Interviewer: An arginine juts from a helix of the target, a bacterial DUF4160 domain-containing protein, toward a 73-residue minibinder.

The target sequence is: MSELSRFLGIVVFMYFNEHNPPHVHIRYNEFRAVMDIHSFNILDGHLPARVRGLAEEWMELHQAELLSMWESKEFHKIAPLV

The starting binder is: QEKPESADEFLRAIRKRNRGMSYRRLLEKLSEAVGFPLDLEKASEEDDKKFEEKLLKFAQTVTLDEVEALIAQ

Modelled complex:
């Protein structure tokens, strides 16, 4: 597991060797979700509406980088949402 | 025309129409508009549930154009 970013109480991380589709894991308080990097749909779990929106905005800004890391399995920190 | 069925749907619609504003600031303005101040870093599950309820109720009384005009102030 690699933490990619942390902002506004939200933690985004990616696991090594997970199956497609490309996705990230989101944690916020007691909530957990898996979000698709291509569509930003929640694949599993649930989040408060505003948390989902914040996570989606961050993912949209960094989508190309997220997809690159998914394919290469070389993970790096990404700038938090401002 | 169509009224959103959830806070998530409403927030997505508003975000789509207001791409020039950060989502953090958009949420701050919506929180003010519905009269429910929200700490974006430390909101509890109860706070989020209440905020979503107020957002959905608010969404039934306004159009997306009206919201856009309000948050542009």
């Amino acid at each position: 597991m690699s933490e990619l970013s942390r902002f506004l109480g939200i933690v985004v991380f990616m696991y090594f060797n997970e199956h497609n589709p490309p996705h990230v894991h989101i944690r916020y308080n007691e909530f957990r979700a898996v979000m698709d990097i291509h569509s930003f749909n929640i694949l599993d779990g649930h989040l408060p509406a505003r948390v989902r929106g914040l996570a989606e905005e961050w993912m949209e800004l960094h989508q190309a980088e997220l997809l690159s890391m998914w394919e290469s399995k070389e993970f790096h920190k990404i700038a938090p949402l401002v | 025309q169509e009224k959103p069925e959830s806070a998530d749907e409403f927030l997505r619609a508003i975000r789509k129409r207001n791409r020039g504003m950060s989502y953090r600031r958009l949420l701050e303005k919506l929180s003010e508009a519905v009269g429910f101040p929200l700490d974006l870093e430390k909101a509890s599950e109860e706070d989020d549930k209440k905020f979503e309820e107020k957002l959905l109720k608010f969404a039934q009384t306004v159009t997306l154009d009206e919201v856009e005009a309000l948050i542009a102030q």

What surrounds that arginine?

Designer: Target Arg50 meets binder Leu27, Leu38, Leu40, Asp48 and Phe51. All structures and outcomes here are computed predictions, not laboratory measurements. Each round changes the parent, meaning the best binder so far.

Interviewer: Binder Asp48, which rests on target Pro48 and salt-bridges Arg50, goes to Arg. Is predicted binding less or more avid?

Designer: Far less avid, and no reliable pose emerges. Putting a positive charge beside target Arg50 probably turns attraction into repulsion.

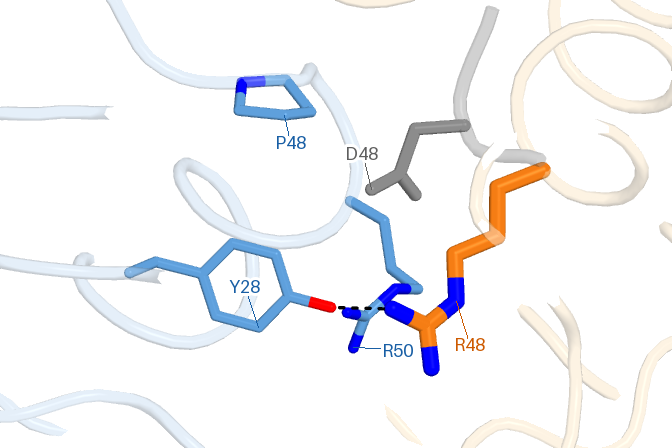
Asp48 to Arg, with the old side chain gray, the new one orange, and target Tyr28, Pro48 and Arg50 blue. Each close-up shows one of several predicted models, with close polar atoms joined by dashes; some don't hold up in repeat predictions, and the text doesn't count them.

Interviewer: Binder Leu11 lies against target Ala49. Leu11 to Phe would impair recognition. True?

Designer: Not true; predicted recognition stays about steady. The ring also rests on Ala49, suggesting room for either hydrophobic side chain. Leucine stays.

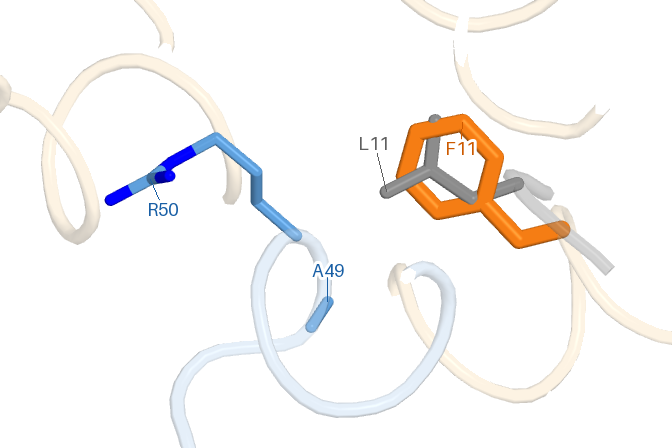
Leu11 to Phe, beside target Ala49 and Arg50.

Interviewer: Lys42 to Tyr and Val67 to Ile replace residues with no lasting target contact. Does binding get worse or better?

Designer: Better, the prediction says, so both carry forward. Neither engages the target, though binder Asp48 gains a hydrogen bond to target Tyr28, and binder Leu40 loses its backbone bond to target Arg50. Neither change can be credited alone.

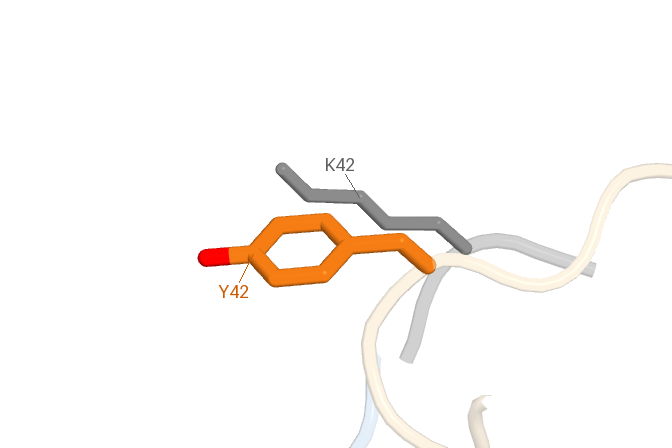
Lys42 to Tyr, with no target residue close enough to draw.

Interviewer: Binder Arg12 lies against target Arg52, despite their like charges, and salt-bridges Glu56. What does Arg12 to Lys do to affinity?

Designer: It leaves predicted affinity about the same, and arginine stays. Lysine still meets target Arg52 but lacks the salt bridge, so that bridge seems dispensable.

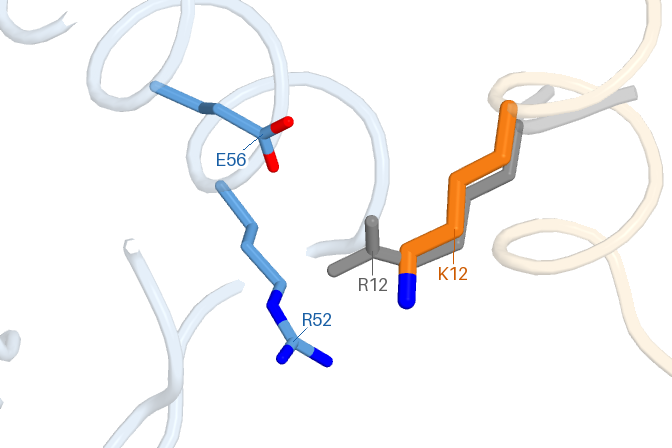
Arg12 to Lys, beside target Arg52 and Glu56.

Interviewer: Now Arg12 to Gln comes with Ala7 to Phe, where the alanine grazes target Ala49. Less or more avid?

Designer: Far less avid in the model, with no dependable pose. The ring may crowd the interface, or the lost charge may matter; this round cannot separate them.

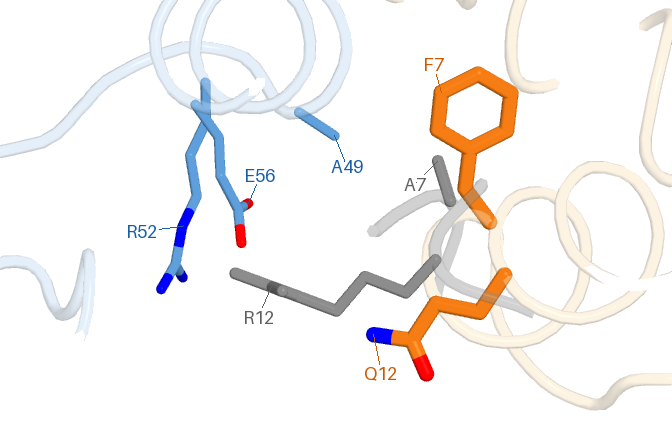
Arg12 to Gln and Ala7 to Phe, near target Ala49, Arg52 and Glu56.

Interviewer: Thr63 to Ser, in a loop with no regular target contact, would impair recognition. True?

Designer: Not true; predicted recognition improves, and serine joins the parent. It makes no steady contact either. Binder Glu45 no longer sits near the like-charged target Glu30, but that is a thin explanation.

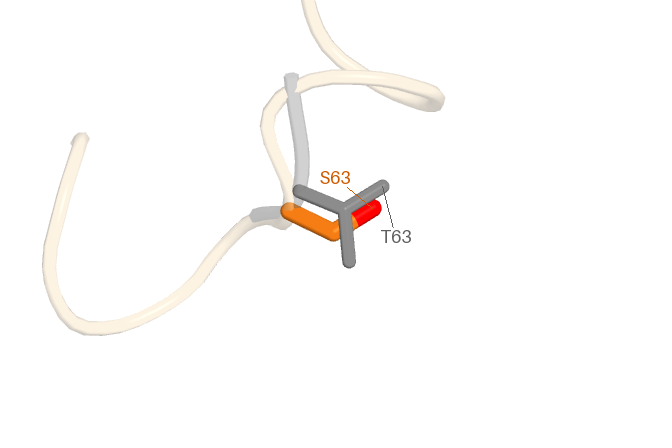
Thr63 to Ser, with no target residue within drawing range.

Interviewer: Binder Arg12, still touching target Arg52 and Glu56, goes to Tyr. Worse or better?

Designer: Far worse, by prediction. Tyrosine finds no stable partner on the target. Since lysine is tolerated, the position probably suits a flexible, positive side chain.

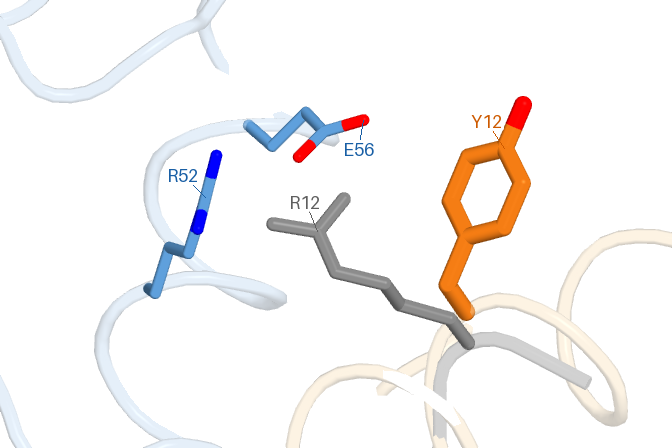
Arg12 to Tyr, with target Arg52 and Glu56.

Interviewer: Binder Val62 is another loop residue without a target partner. What does Val62 to His do to affinity?

Designer: It raises predicted affinity and is kept. Histidine has no partner either, and binder Arg12 loses its bridge to target Glu56, so the contacts do not explain the gain.

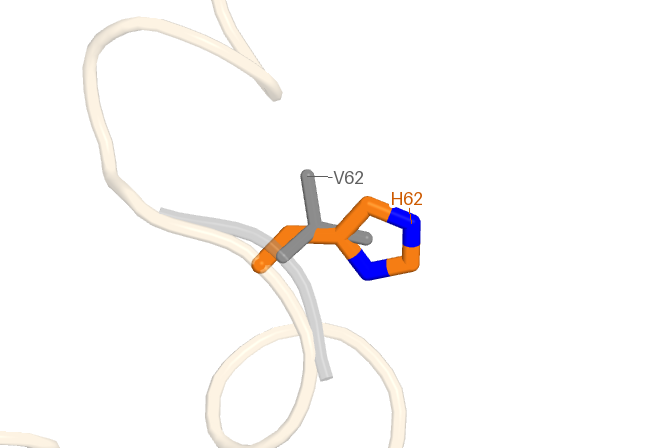
Val62 to His, with no target residue near enough to show.

Interviewer: Leu38 to Ile alters a loop residue resting on target Arg50, while Asp47 to Glu alters one with no steady contact. Less or more avid?

Designer: Less avid, as modelled, so the pair is dropped. Ile38 only brushes Arg50, Glu47 remains unengaged, and binder Asp48 loses its contacts with target Tyr28. Looser packing there may be the cost.

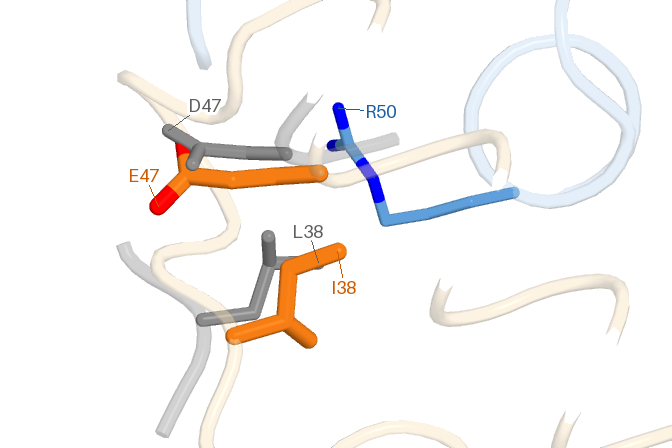
Leu38 to Ile and Asp47 to Glu, with target Arg50.

Interviewer: Binder Leu11 touches target Ala49 and Arg50, and binder Leu40 also touches that arginine. Leu11 to Lys with Leu40 to Met would impair recognition. True?

Designer: True, predicted recognition suffers badly, and no trustworthy pose remains. Lysine puts a positive charge into a hydrophobic contact near Arg50, a plausible cause, though methionine may contribute.

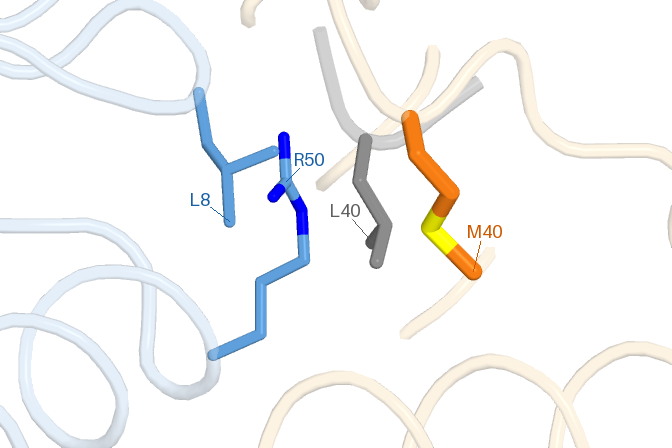
Leu40 to Met, overlaid on the parent's pose, with target Leu8 and Arg50.

Interviewer: Leu38 to Ile, against target Arg50, returns with Lys50 to Glu and Lys57 to Glu, where neither lysine holds the target. Worse or better?

Designer: Worse, the model suggests. Isoleucine keeps the Arg50 contact and the glutamates find no partners. Binder Asp48 again loses target Tyr28, which may matter, but no single change is isolated.

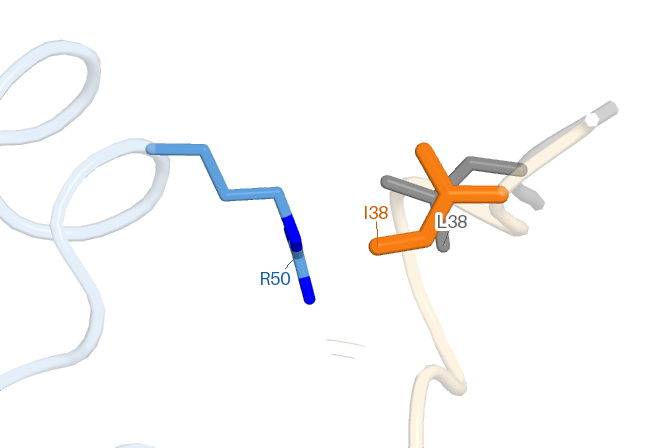
Leu38 to Ile, beside target Arg50.

Interviewer: Binder Asp8 touches target Ala49 and salt-bridges Arg52; binder Tyr23 covers target Gly53, Leu54 and Glu57; binder Glu41 meets target Leu8. What do Asp8 to Tyr, Tyr23 to Arg and Glu41 to Tyr do to affinity?

Designer: They sharply reduce predicted affinity, leaving the pose uncertain. Losing the salt bridge could hurt, as could losing a flat ring over the surface that glycine leaves open. The blame cannot be divided.

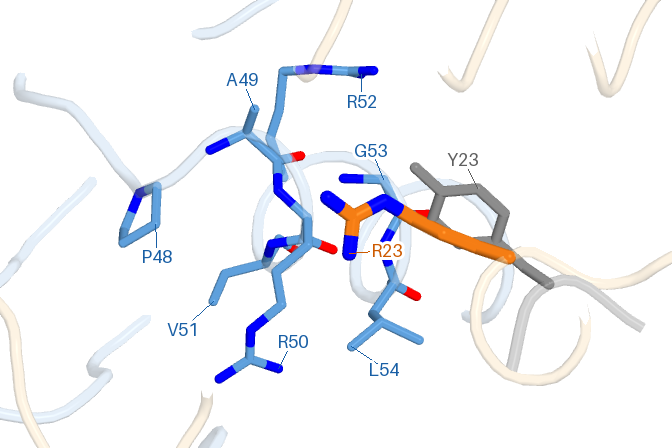
Tyr23 to Arg, overlaid on the parent's pose, with target residues including Arg50, Gly53 and Leu54.

Interviewer: Asn18 to Leu joins Leu38 to Ile and Asp47 to Glu. Of the old residues, only Leu38 steadily touches the target, at Arg50. Less or more avid?

Designer: More avid, by prediction, and all three carry forward. Ile38 rests on Arg50, while binder Arg12 gains hydrogen bonds to target Asn41 and the Ser39 backbone and recovers its Glu56 bridge. The other two changes lose on this same parent, so Leu18 makes the difference. Like Glu47, it has no steady target contact, so it presumably acts indirectly.

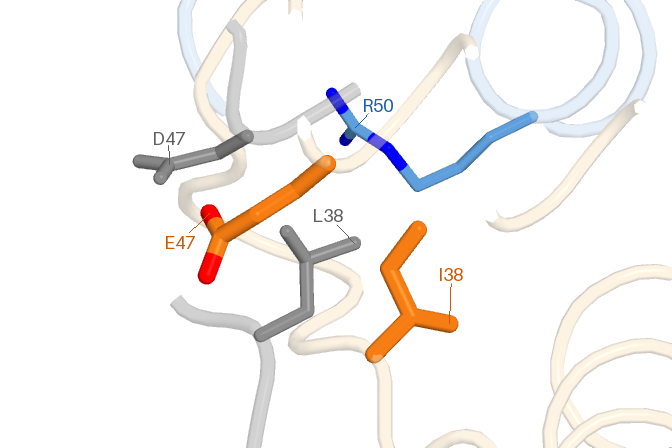
Leu38 to Ile and Asp47 to Glu, shown with target Arg50.

Interviewer: Binder Glu45 touches target Phe31 near Glu30, and binder Glu52 touches target Ala49, hydrogen-bonding to its backbone. Glu45 to Phe with Glu52 to Ile would impair recognition. True?

Designer: True, and severely in the prediction, which offers no convincing pose. Isoleucine's side chain cannot make that hydrogen bond, a possible reason, though the phenylalanine may also fit poorly.

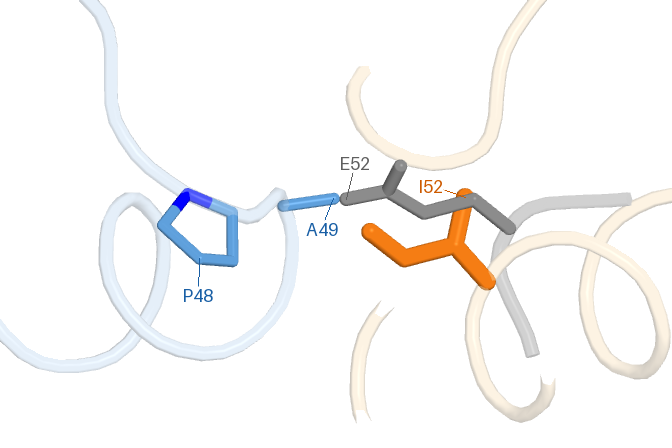
Glu52 to Ile, beside target Pro48 and Ala49.

Interviewer: Take Tyr23 to Leu, Leu40 to Gln and Asp48 to Gln. On the target, the tyrosine covers Gly53 and hydrogen-bonds with Glu56 and Glu57, the leucine makes a backbone bond with Arg50, and the aspartate holds Pro48 and Arg50. Worse or better?

Designer: Far worse, as computed, without a settled pose. Removing both an aromatic ring and the charge partner of Arg50 probably costs too much, though the individual effects are unknown.

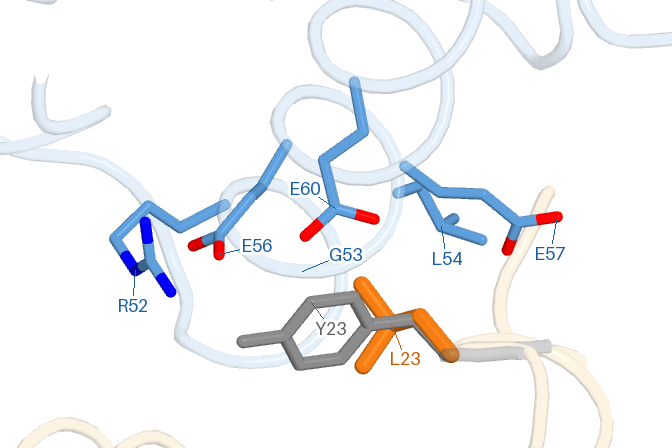
Tyr23 to Leu, overlaid on the parent's pose, with target residues including Gly53, Glu56 and Glu57.

Interviewer: Binder Arg12 now reaches target Ser39, Asn41, Arg52 and Glu56. What does Arg12 to Glu do to affinity, alongside Glu32 to Lys and Gln60 to Asp, at positions lacking steady contacts?

Designer: Together they greatly reduce predicted affinity. Glu12 salt-bridges target Arg52, but the arginine's other partners are lost and the binder shifts. Lys32 and Asp60 stay unengaged, making Glu12 the likeliest cause.

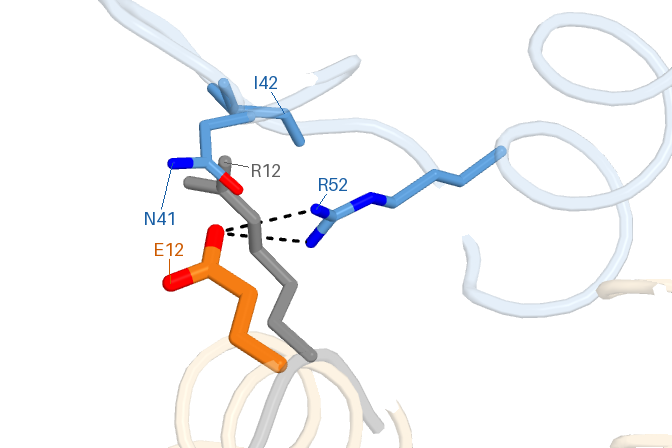
Arg12 to Glu, with the parent overlaid on the new pose, near target Asn41, Ile42 and Arg52.

Interviewer: Binder Leu40, with its backbone bond to target Arg50, goes to Gly. Less or more avid?

Designer: Far less avid, the model predicts. Glycine only skims target Leu8, Arg50 and Leu54. An earlier parent does well without that bond, so lost bulk or a floppier loop seems the better explanation.

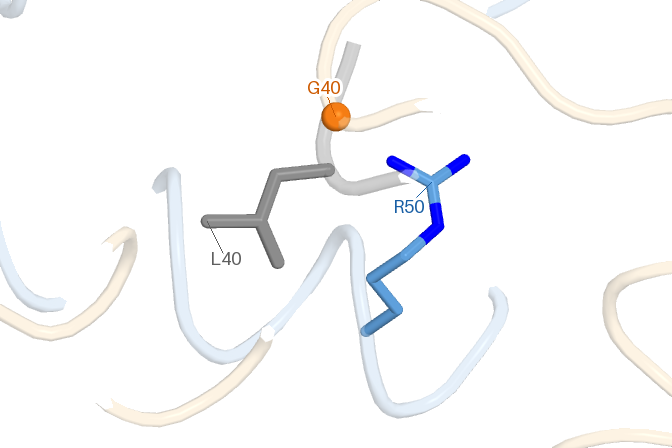
Leu40 to Gly, beside target Arg50.

Interviewer: Arg12 to Glu alone, replacing the partner of target Ser39, Asn41, Arg52 and Glu56, would impair recognition. True?

Designer: True, predicted recognition falls steeply. Glu12 bridges target Arg52, but the pose shifts and binder Asp8 loses its own bridge there. One attractive charge pair apparently cannot replace the wider network.

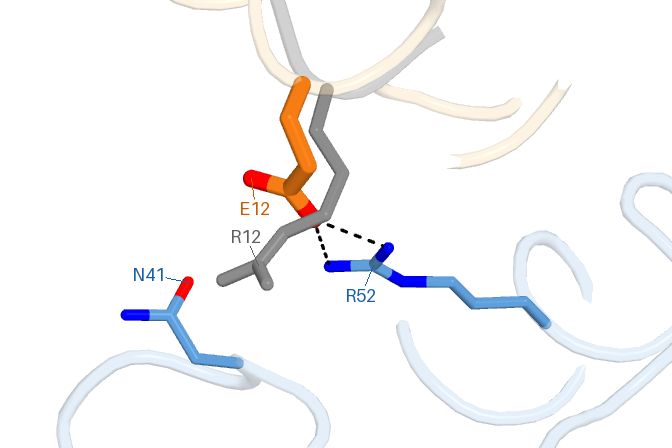
Arg12 to Glu, with the parent overlaid on the new pose, near target Asn41 and Arg52.

Interviewer: Which design is best overall?

Designer: The one carrying Asn18 to Leu, Leu38 to Ile, Lys42 to Tyr, Asp47 to Glu, Val62 to His, Thr63 to Ser and Val67 to Ile. Its predicted binding is far better than the starting binder's, with a confidently modelled interface.

Its sequence is: QEKPESADEFLRAIRKRLRGMSYRRLLEKLSEAVGFPIDLEYASEEEDKKFEEKLLKFAQTHSLDEIEALIAQ

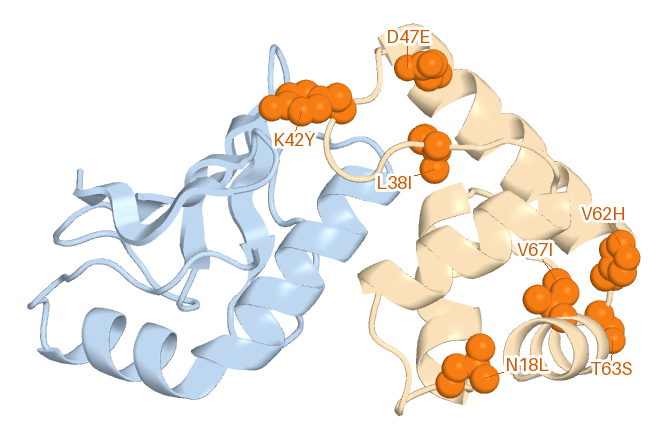
The whole complex, with the target pale blue, the binder pale orange, and side chains differing from the start as orange spheres.

Interviewer: What does this target want from a binder?

Designer: The predictions favor surrounding target Arg50 with an acid at binder position 48 and hydrophobic side chains at 27, 38 and 40. Along the same target helix, they favor hydrophobic Leu11 or Phe11 and hydrogen-bonding Glu52 against target Ala49, acidic Asp8 against target Arg52, and aromatic Tyr23 over target Gly53, although the evidence for binder positions 8, 23 and 52 comes from combined changes. Binder position 12 suits arginine or lysine.

They disfavor arginine at binder position 48, glycine at 40, and glutamate or tyrosine at 12. Every predicted gain involves positions without steady target contact, so they favor preserving the central contacts while varying the scaffold around them.